Sequence changes in a two-helix minibinder against a putative TetR family transcriptional regulator

The surface of the target covered by the binder is a mostly basic patch built from helices and the loops beside them. Several arginines and a lysine give it positive charge, one aspartate interrupts that charge, and a proline and two aromatic residues offer places for nonpolar contact. The target is a putative TetR family transcriptional regulator from Hoyosellaceae, and the binder is a 67-residue minibinder. Structures and outcomes alike were computed: every change in binding described here is a prediction, and none was measured.

Target sequence: MRKEAQRVVAARPTVEILRRNEICARILDAAEECLMQSGFRSRVHAAIAQRAGLSRPTVYKYFGDQTAIIEALFEREVNRFLAHLRPVLEGTHHAKARLVESVVFIVSYARQHELLQKSLKEDPQVVMQLLSSRGGGLIERVAQYMSPYYKRTPDAQEPDETALVPVAEWLYRVVTSLITTPGVVDTESPEKLRDFVTELLELPTLGHAEKTEVVRASARV
Starting binder sequence: MSEWERLLFELEDAEEKLRVLSYMLRDAEPEGEEAADEIGELERAIAEAEVEVRAARAALEEYERRQ

A model of the two together, with the target as the first chain:
């Protein structure tokens, strides 16, 4: 405890933090470009260093190996998409419409993301591993990010950020499936995607009449 | 900065250098003459860094023992 407490690093000066952030951004920008050119199976540290104007040891120092760089790129893209999601959350006042527009935005954003689409086409294991291993943490971050826009009842005594975890998990599972798994329903355009998601959210609840219709339809096939 | 903090910083700095060199060796391509020369240089640098870590650790432990 005493050694560990004494090893706690004092708060860094603002200038040093800004310089470190600049170096990190340079490395990640170079990494994104190198991965776009070479794919995820090639070793890229030398190319990253050359493009960033840094030494190879510096790249390893800041980020470690290629897996760690790819994870850092993923985290940067998560932060970017959350920032872009904010206007959607602020501009949409009805909870169901907000959920629909969030799905449409996230899926459209991902479908236009060049490195993500290259990875899904050429080496989908990278994306699938990130989504499976980091899903729980991302679900919680999304729930926390959304909570100011989904007000709890006035009678609630406790924070209800965790009350949105089921909504965030549903959103995560829907958007990751739409992003990674080609389907048979045409969702090519944002408008068609919106219609698809809206229709699913407006489906009648599973009840007596709906079960009867599904069984009858299956028997006719 | 206290003597303990200085010795700790020197140990942490040496450990970081060793970690960076170890990553570089793991990522080195095994093919070609130039790759073999780089691997040899990295292996020597790692051996030197290991000596540095041992010396820094011993200095910190000696200081702590005397307190």
């Amino acid at each position: 405890m005493r050694k560990e407490a004494q090893r706690v690093v004092a708060a860094r000066p603002t200038v040093e933090i800004l310089r470190r952030n600049e170096i990190c951004a340079r490395i990640l920008d170079a990494a994104e470009e190198c991965l776009m050119q070479s794919g995820f199976r090639s070793r890229v540290h030398a190319a990253i260093a050359q493009r960033a104007g840094l030494s190879r040891p510096t790249v390893y120092k800041y980020f470690g190996d290629q897996t760690a760089i790819i994870e850092a790129l993923f985290e940067r893209e998560v932060n970017r998409f959350l920032a872009h999601l904010r206007p959607v959350l602020e501009g949409t006042h009805h909870a169901k419409a907000r959920l629909v527009e969030s799905v449409v935005f996230i899926v459209s954003y991902a479908r236009q993301h060049e490195l993500l689409q290259k990875s899904l086409k050429e080496d989908p294991q990278v994306v699938m591993q990130l989504l499976s291993s980091r899903g729980g943490g991302l679900i919680e971050r999304v729930a926390q990010y959304m909570s100011p826009y989904y007000k709890r009842t006035p009678d609630a005594q406790e924070p209800d950020e965790t009350a949105l975890v089921p909504v965030a998990e549903w959103l995560y599972r829907v958007v990751t499936s739409l992003i990674t798994t080609p389907g048979v329903v045409d969702t090519e355009s944002p408008e068609k995607l919106r219609d698809f998601v809206t229709e699913l959210l407006e489906l009648p609840t599973l009840g007596h009449a709906e079960k009867t219709e599904v069984v009858r339809a299956s028997a006719r096939v | 900065m206290s003597e303990w903090e200085r010795l700790l910083f020197e140990l942490e700095d040496a450990e970081e250098k060793l970690r960076v060199l170890s990553y570089m060796l793991r990522d080195a391509e095994p093919e070609g003459e130039e790759a073999a020369d780089e691997i040899g240089e990295l292996e020597r640098a790692i051996a030197e860094a290991e000596v540095e870590v041992r010396a820094a650790r011993a200095a910190l432990e000696e200081y702590e023992r005397r307190q």

On the target, the helical part of the patch comprises His45, Arg56, Pro57, Tyr60, Lys61, Gln66 and Thr67, and the loops contribute Met1, Phe40, Arg41, Arg43, Gly64 and Asp65. The starting binder had no reliably predicted placement on this surface, so its contacts could not be read. It served as the first parent, meaning the best design so far, from which each step was made.

Step 1 combined two edits in the binder, Glu16 to Lys in helix 1 and Glu64 to Arg in helix 2. The pair was predicted to weaken binding, and the parent was kept. No dependable contacts were available before or after. Both edits replaced an acid with a base, which may suit a largely basic target surface poorly, but the two effects could not be separated.

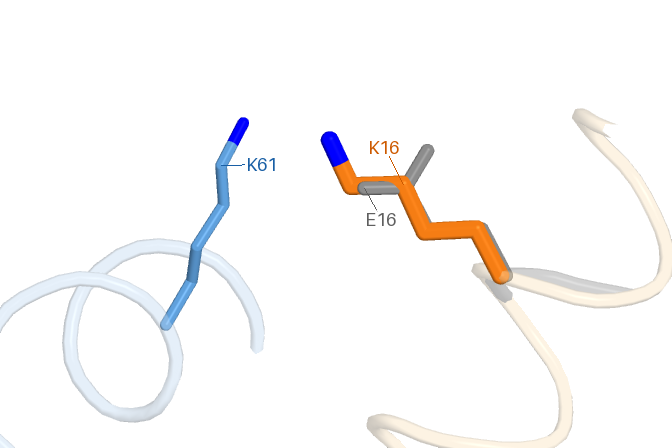
Close-up of the binder edit Glu16 to Lys near the target's Lys61, with the old binder laid onto the new pose, the old side chain in gray, the new one in orange and target residues in blue. Dashes in these pictures mark polar contacts in a single prediction; the text follows the consensus of the predictions, so the two can differ.

Step 2 made a single edit, Glu34 to Asp, near the start of the binder's helix 2. It was predicted to be tolerated, with binding about the same, and the parent stayed in place. The placement remained uncertain, so no contact could be assigned to either side chain. The edit kept the negative charge and shortened the side chain slightly, a modest change that fits the neutral result.

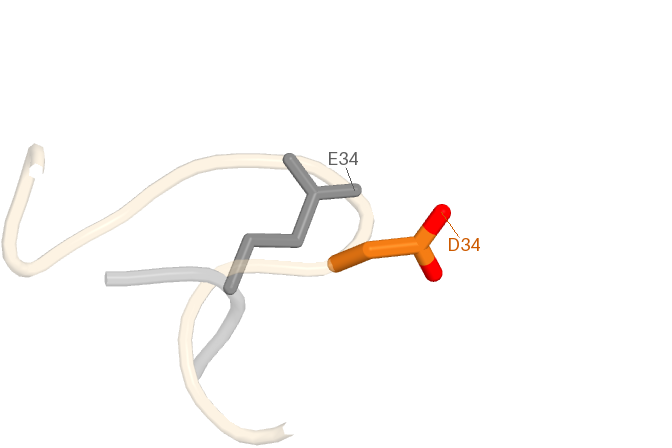
Close-up of the binder edit Glu34 to Asp, with no target residue close enough to be drawn.

Step 3 paired Leu60 to Asp with Glu64 to Ser, both toward the far end of the binder's helix 2. Together they were predicted to be tolerated, leaving binding much as it was, and the parent did not change. One edit introduced a charge and the other removed one. Without a trustworthy placement, it was unclear whether neither residue mattered or two effects cancelled.

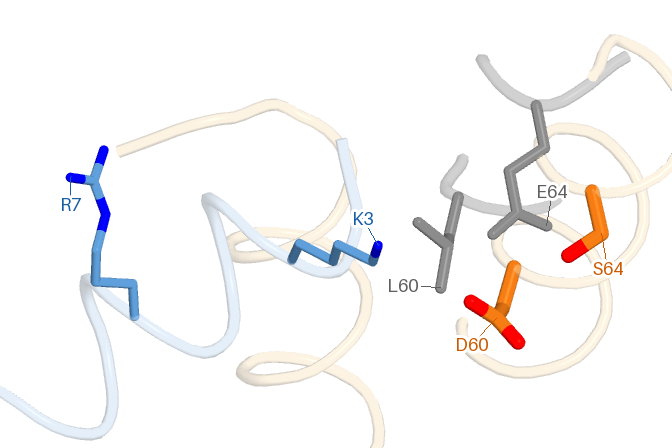
Close-up of the binder edits Leu60 to Asp and Glu64 to Ser, with the target's Lys3 and Arg7 drawn.

Step 4 tested Met24 to Glu, in helix 1 of the binder. This edit was predicted to weaken binding, so the parent was retained. Neither version had contacts that could be relied on. The edit exchanged a nonpolar side chain for a charged one, and the result may mean that position 24 needed nonpolar character.

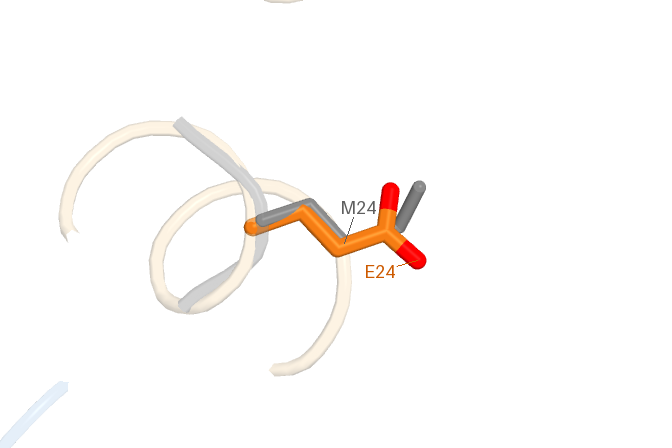
Close-up of the binder edit Met24 to Glu, with the old binder laid onto the new pose and no target residue close enough to be drawn.

Step 5 brought together Leu8 to Glu and Arg26 to Gly, both in the binder's helix 1. The combination was predicted to be tolerated, with no clear gain or loss, and the parent carried on unchanged. The contacts were again undefined. A large nonpolar residue and a charged one had both been lost, yet nothing in the prediction showed why this made so little difference.

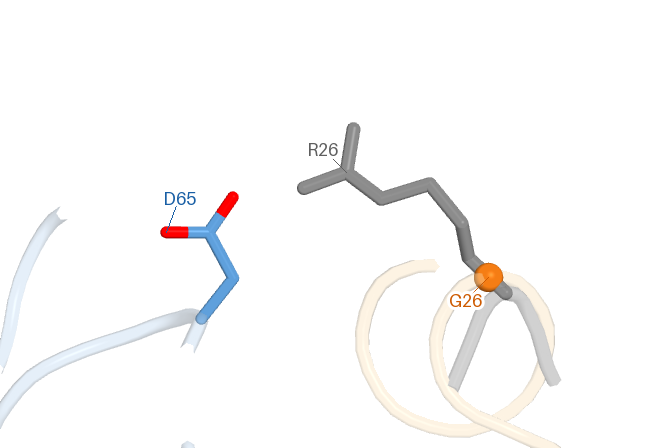
Close-up of the binder edit Arg26 to Gly, with the target's Asp65 drawn.

Step 6 joined Tyr23 to His in helix 1 with Glu64 to Ile in helix 2. The two edits were predicted to be damaging, and neither was carried forward. No secure contacts explained the loss. Histidine is smaller and more polar than tyrosine, which may have mattered at position 23, although the change at position 64 could have contributed as well.

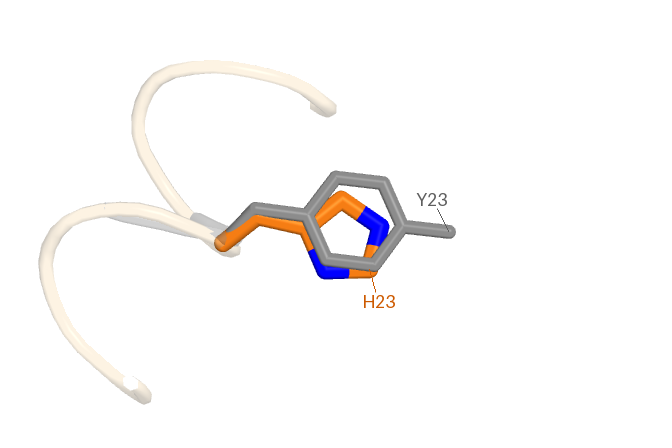
Close-up of the binder edit Tyr23 to His, with the old binder laid onto the new pose and no target residue close enough to be drawn.

Step 7 combined Arg19 to Lys in helix 1 with Glu38 to Asp in helix 2. Binding was predicted to weaken, and the parent was left as it was. Both edits preserved charge, so charge alone could not account for the result. Asp is shorter than Glu, and lost reach at position 38 is one possibility, but the uncertain placement and the paired edits left the cause open.

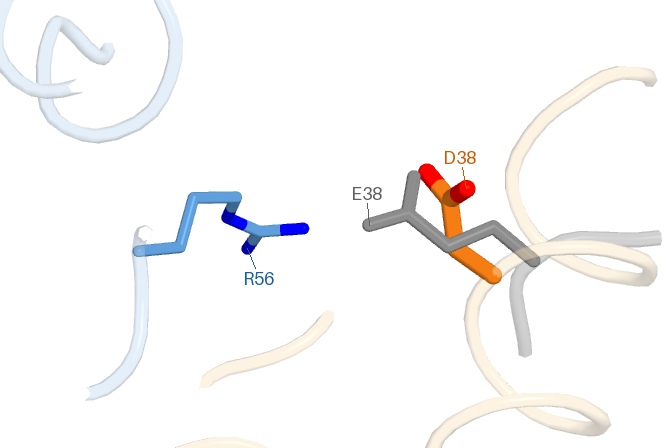
Close-up of the binder edit Glu38 to Asp, with the target's Arg56 drawn.

Step 8 put Glu12 to Arg together with Tyr23 to Glu, both in helix 1 of the binder. The pair was predicted to weaken binding, and the parent was not replaced. Contacts were unavailable once more. Position 23 had now lost its tyrosine in two unfavorable combinations, which suggests that a large aromatic side chain was useful there, though each time a second edit was present.

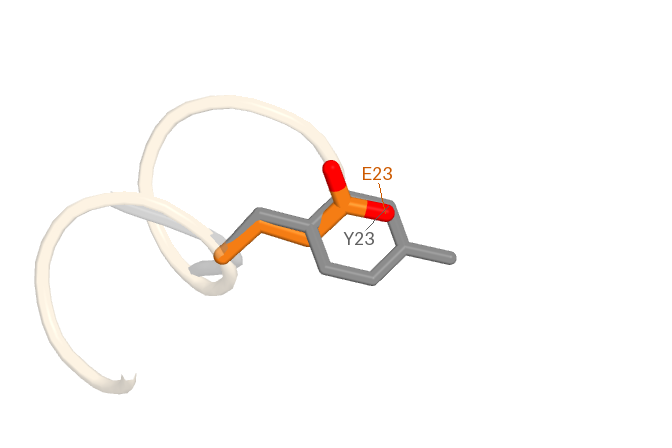
Close-up of the binder edit Tyr23 to Glu, with the old binder laid onto the new pose and no target residue close enough to be drawn.

Step 9 introduced Val20 to Ile and Pro30 to Arg, at the middle and end of the binder's helix 1. Together they were predicted to strengthen binding by a large margin, and the double variant became the new parent. It also had a well-defined predicted placement. Ile20 lay against the target's Pro57 and Lys61, while Arg30 made only slight contact with Gln66. Isoleucine's greater nonpolar bulk may have helped, but the two edits were not tested apart.

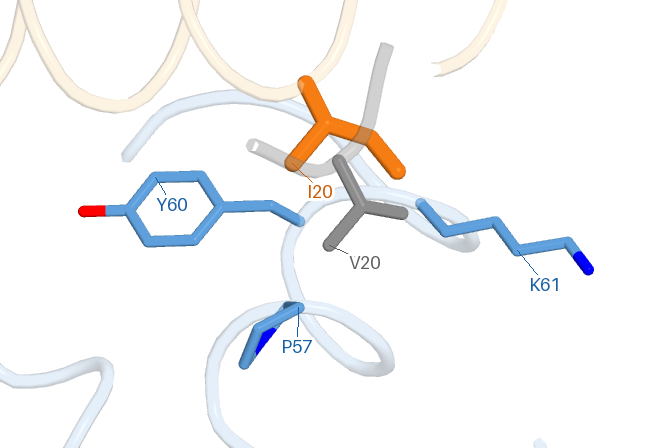
Close-up of the binder edit Val20 to Ile, with the target's Pro57, Tyr60 and Lys61 drawn.

Step 10 changed Ile20 to Met and Asp27 to Val, both in helix 1. The pair was predicted to be severely damaging, and the parent was kept. In the parent, the binder's Asp27 hydrogen-bonded to the target's His45 and Tyr60 and to the backbone of Gln66, despite sitting near the like-charged Asp65. Ile20 rested on Pro57 and Lys61. The variant lost its reliable placement. Valine's side chain cannot form hydrogen bonds, a likely part of the loss, but the share due to Ile20 to Met was unknown.

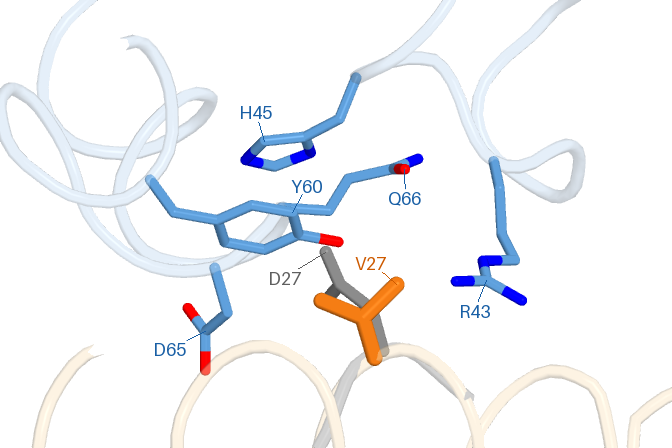
Close-up of the binder edit Asp27 to Val, laid onto the earlier design's pose, with the target's Arg43, His45, Tyr60, Asp65 and Gln66 drawn.

Step 11 made one edit, Arg26 to Ile, in helix 1 of the binder. It was predicted to be advantageous, and the edited design became the parent. Arg26 had formed a salt bridge with the target's Asp65; Ile26 touched the same residue without that charge pairing. The listed contacts did not explain the improvement, since an apparently favorable interaction had been given up.

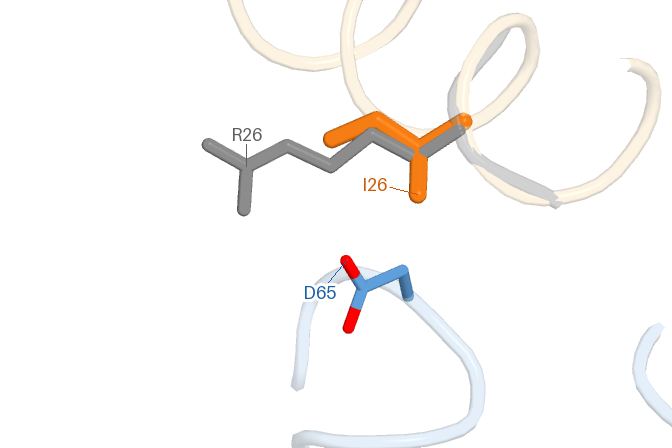
Close-up of the binder edit Arg26 to Ile, with the target's Asp65 drawn.

Step 12 replaced Met24 with Trp in helix 1 (Met24 to Trp). The edit was predicted to be strongly damaging, and the parent stayed. Met24 had been nestled against the target's Pro57 and Tyr60, and with Trp24 no dependable placement remained. Tryptophan is nonpolar but much bulkier, so the space may have been too limited for it. Along with the earlier glutamate result, this pointed to a need for both nonpolar character and moderate size.

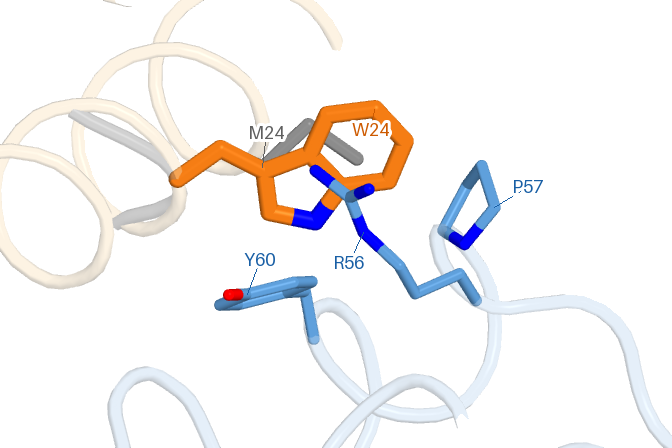
Close-up of the binder edit Met24 to Trp, laid onto the earlier design's pose, with the target's Arg56, Pro57 and Tyr60 drawn.

Step 13 tested Ala28 to Gln, near the end of the binder's helix 1. A large loss of binding was predicted, and the edit was dropped. Ala28 had only grazed the target's Arg43, and the reliable placement disappeared with Gln28. Glutamine is longer and more polar than alanine, and the extra size may not have been accommodated.

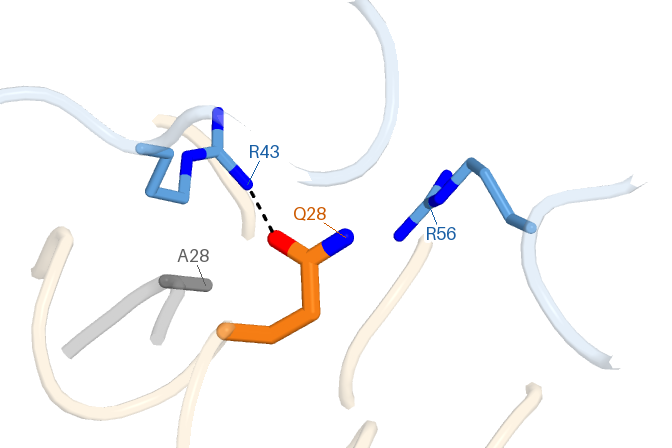
Close-up of the binder edit Ala28 to Gln, with the target's Arg43 and Arg56 drawn.

Step 14 returned to position 16 in helix 1 with a single edit, Glu16 to Ala. It was predicted to weaken binding, and the parent held. Glu16 had rested on the target's Lys61 and formed a salt bridge with it, whereas Ala16 made no lasting contact. Losing the negative charge probably removed a useful partner for Lys61, in keeping with the unfavorable charge reversal tried here earlier alongside another edit.

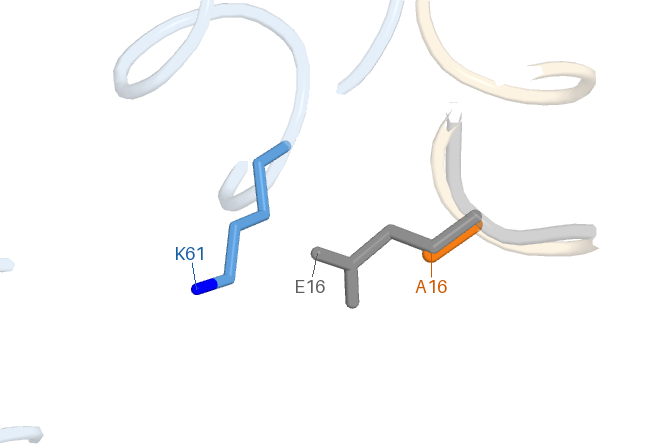
Close-up of the binder edit Glu16 to Ala, with the target's Lys61 drawn.

Step 15 tried Ala35 to Glu, near the start of the binder's helix 2. Binding was predicted to weaken, so the parent went forward unaltered. Ala35 had made a light contact with the target's Arg43, and Glu35 kept no stable contact at all. An acid near an arginine might have been expected to help, and the contacts did not show why it failed to do so.

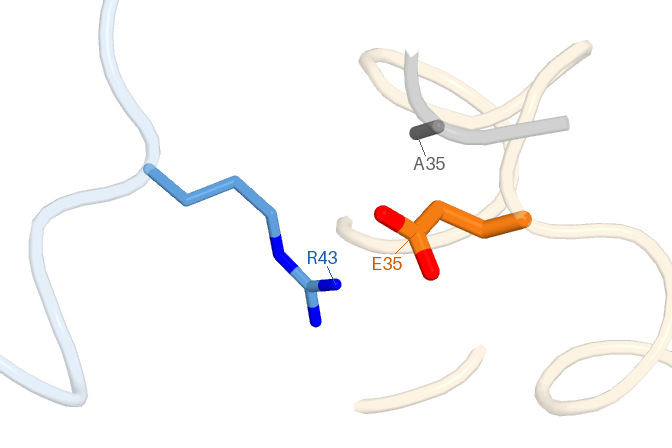
Close-up of the binder edit Ala35 to Glu, with the target's Arg43 drawn.

Step 16 combined Glu31 to Asp at the end of helix 1 with Glu34 to Asp at the start of helix 2. The pair was predicted to strengthen binding, and it was accepted as the parent. Glu31 had both lain against the target's Arg43 and formed a salt bridge with it; Asp31 kept the salt bridge. Position 34 touched nothing steadily in either version, while the binder's unchanged Arg30 gained contact with Gln66. The shorter acid may suit position 31, but the edits were not separated in this parent.

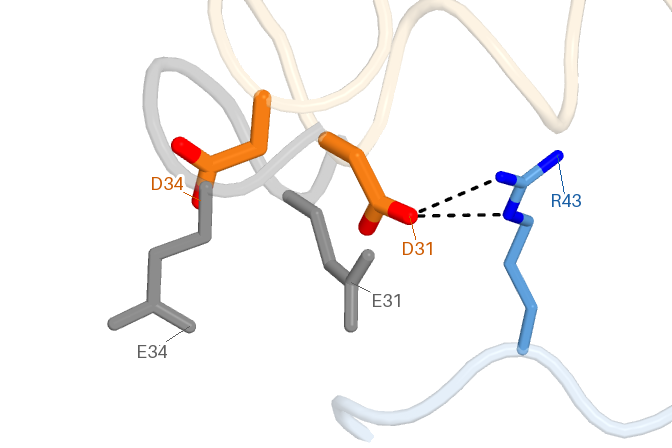
Close-up of the binder edits Glu31 to Asp and Glu34 to Asp, with the target's Arg43 drawn.

The design from step 16 was the overall best, predicted to bind far better than the starting binder. It carried five edits: Val20 to Ile, Arg26 to Ile, Pro30 to Arg, Glu31 to Asp and Glu34 to Asp.

Final binder sequence: MSEWERLLFELEDAEEKLRILSYMLIDAERDGEDAADEIGELERAIAEAEVEVRAARAALEEYERRQ

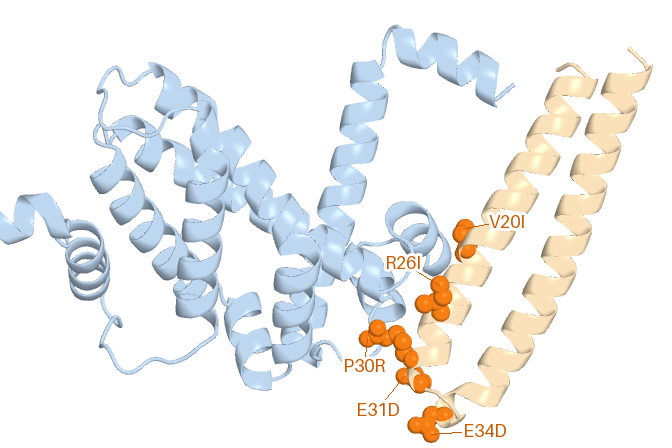
The whole final complex is shown with the target in pale blue, the binder in pale orange, and the side chains that differ from the start as orange spheres.

The predictions favored a binder that presents helix 1 to this target, with a nonpolar strip flanked by acids. In the strip, Ile20 met the target's Pro57 and Lys61, Met24 met Pro57 and Tyr60, and Tyr23 met Tyr60, Gly64 and Asp65. Position 24 favored a medium-sized nonpolar side chain over either glutamate or tryptophan. An aromatic residue at 23 and isoleucine at 20 were also favored, although those positions were tested only in combinations. Isoleucine at 26 was favored over arginine for reasons the contacts left open.

The acids answered the target's positive charge. Glu16 paired with Lys61, and both replacements there were unfavorable, the alanine on its own. Asp31 paired with Arg43, and Glu38 with Arg43 and Arg56; an acid was favored at each, with the preferred length less certain because of accompanying edits. Asp27 served mainly through hydrogen bonds to His45, Tyr60 and the backbone of Gln66, so a polar side chain that can form them appeared preferable to valine. Arg30, which hydrogen-bonded to the backbone of Phe40 and lay against Gln66, was the basic exception, and its own contribution was never isolated.

The predictions advised against removing the acid at 16, enlarging the small alanines at 28 and 35, or placing charge or excess bulk at 24. Positions 8, 34, 60 and 64 gave no clear sign of carrying the interface, though most edits there were judged in pairs and before a reliable placement existed.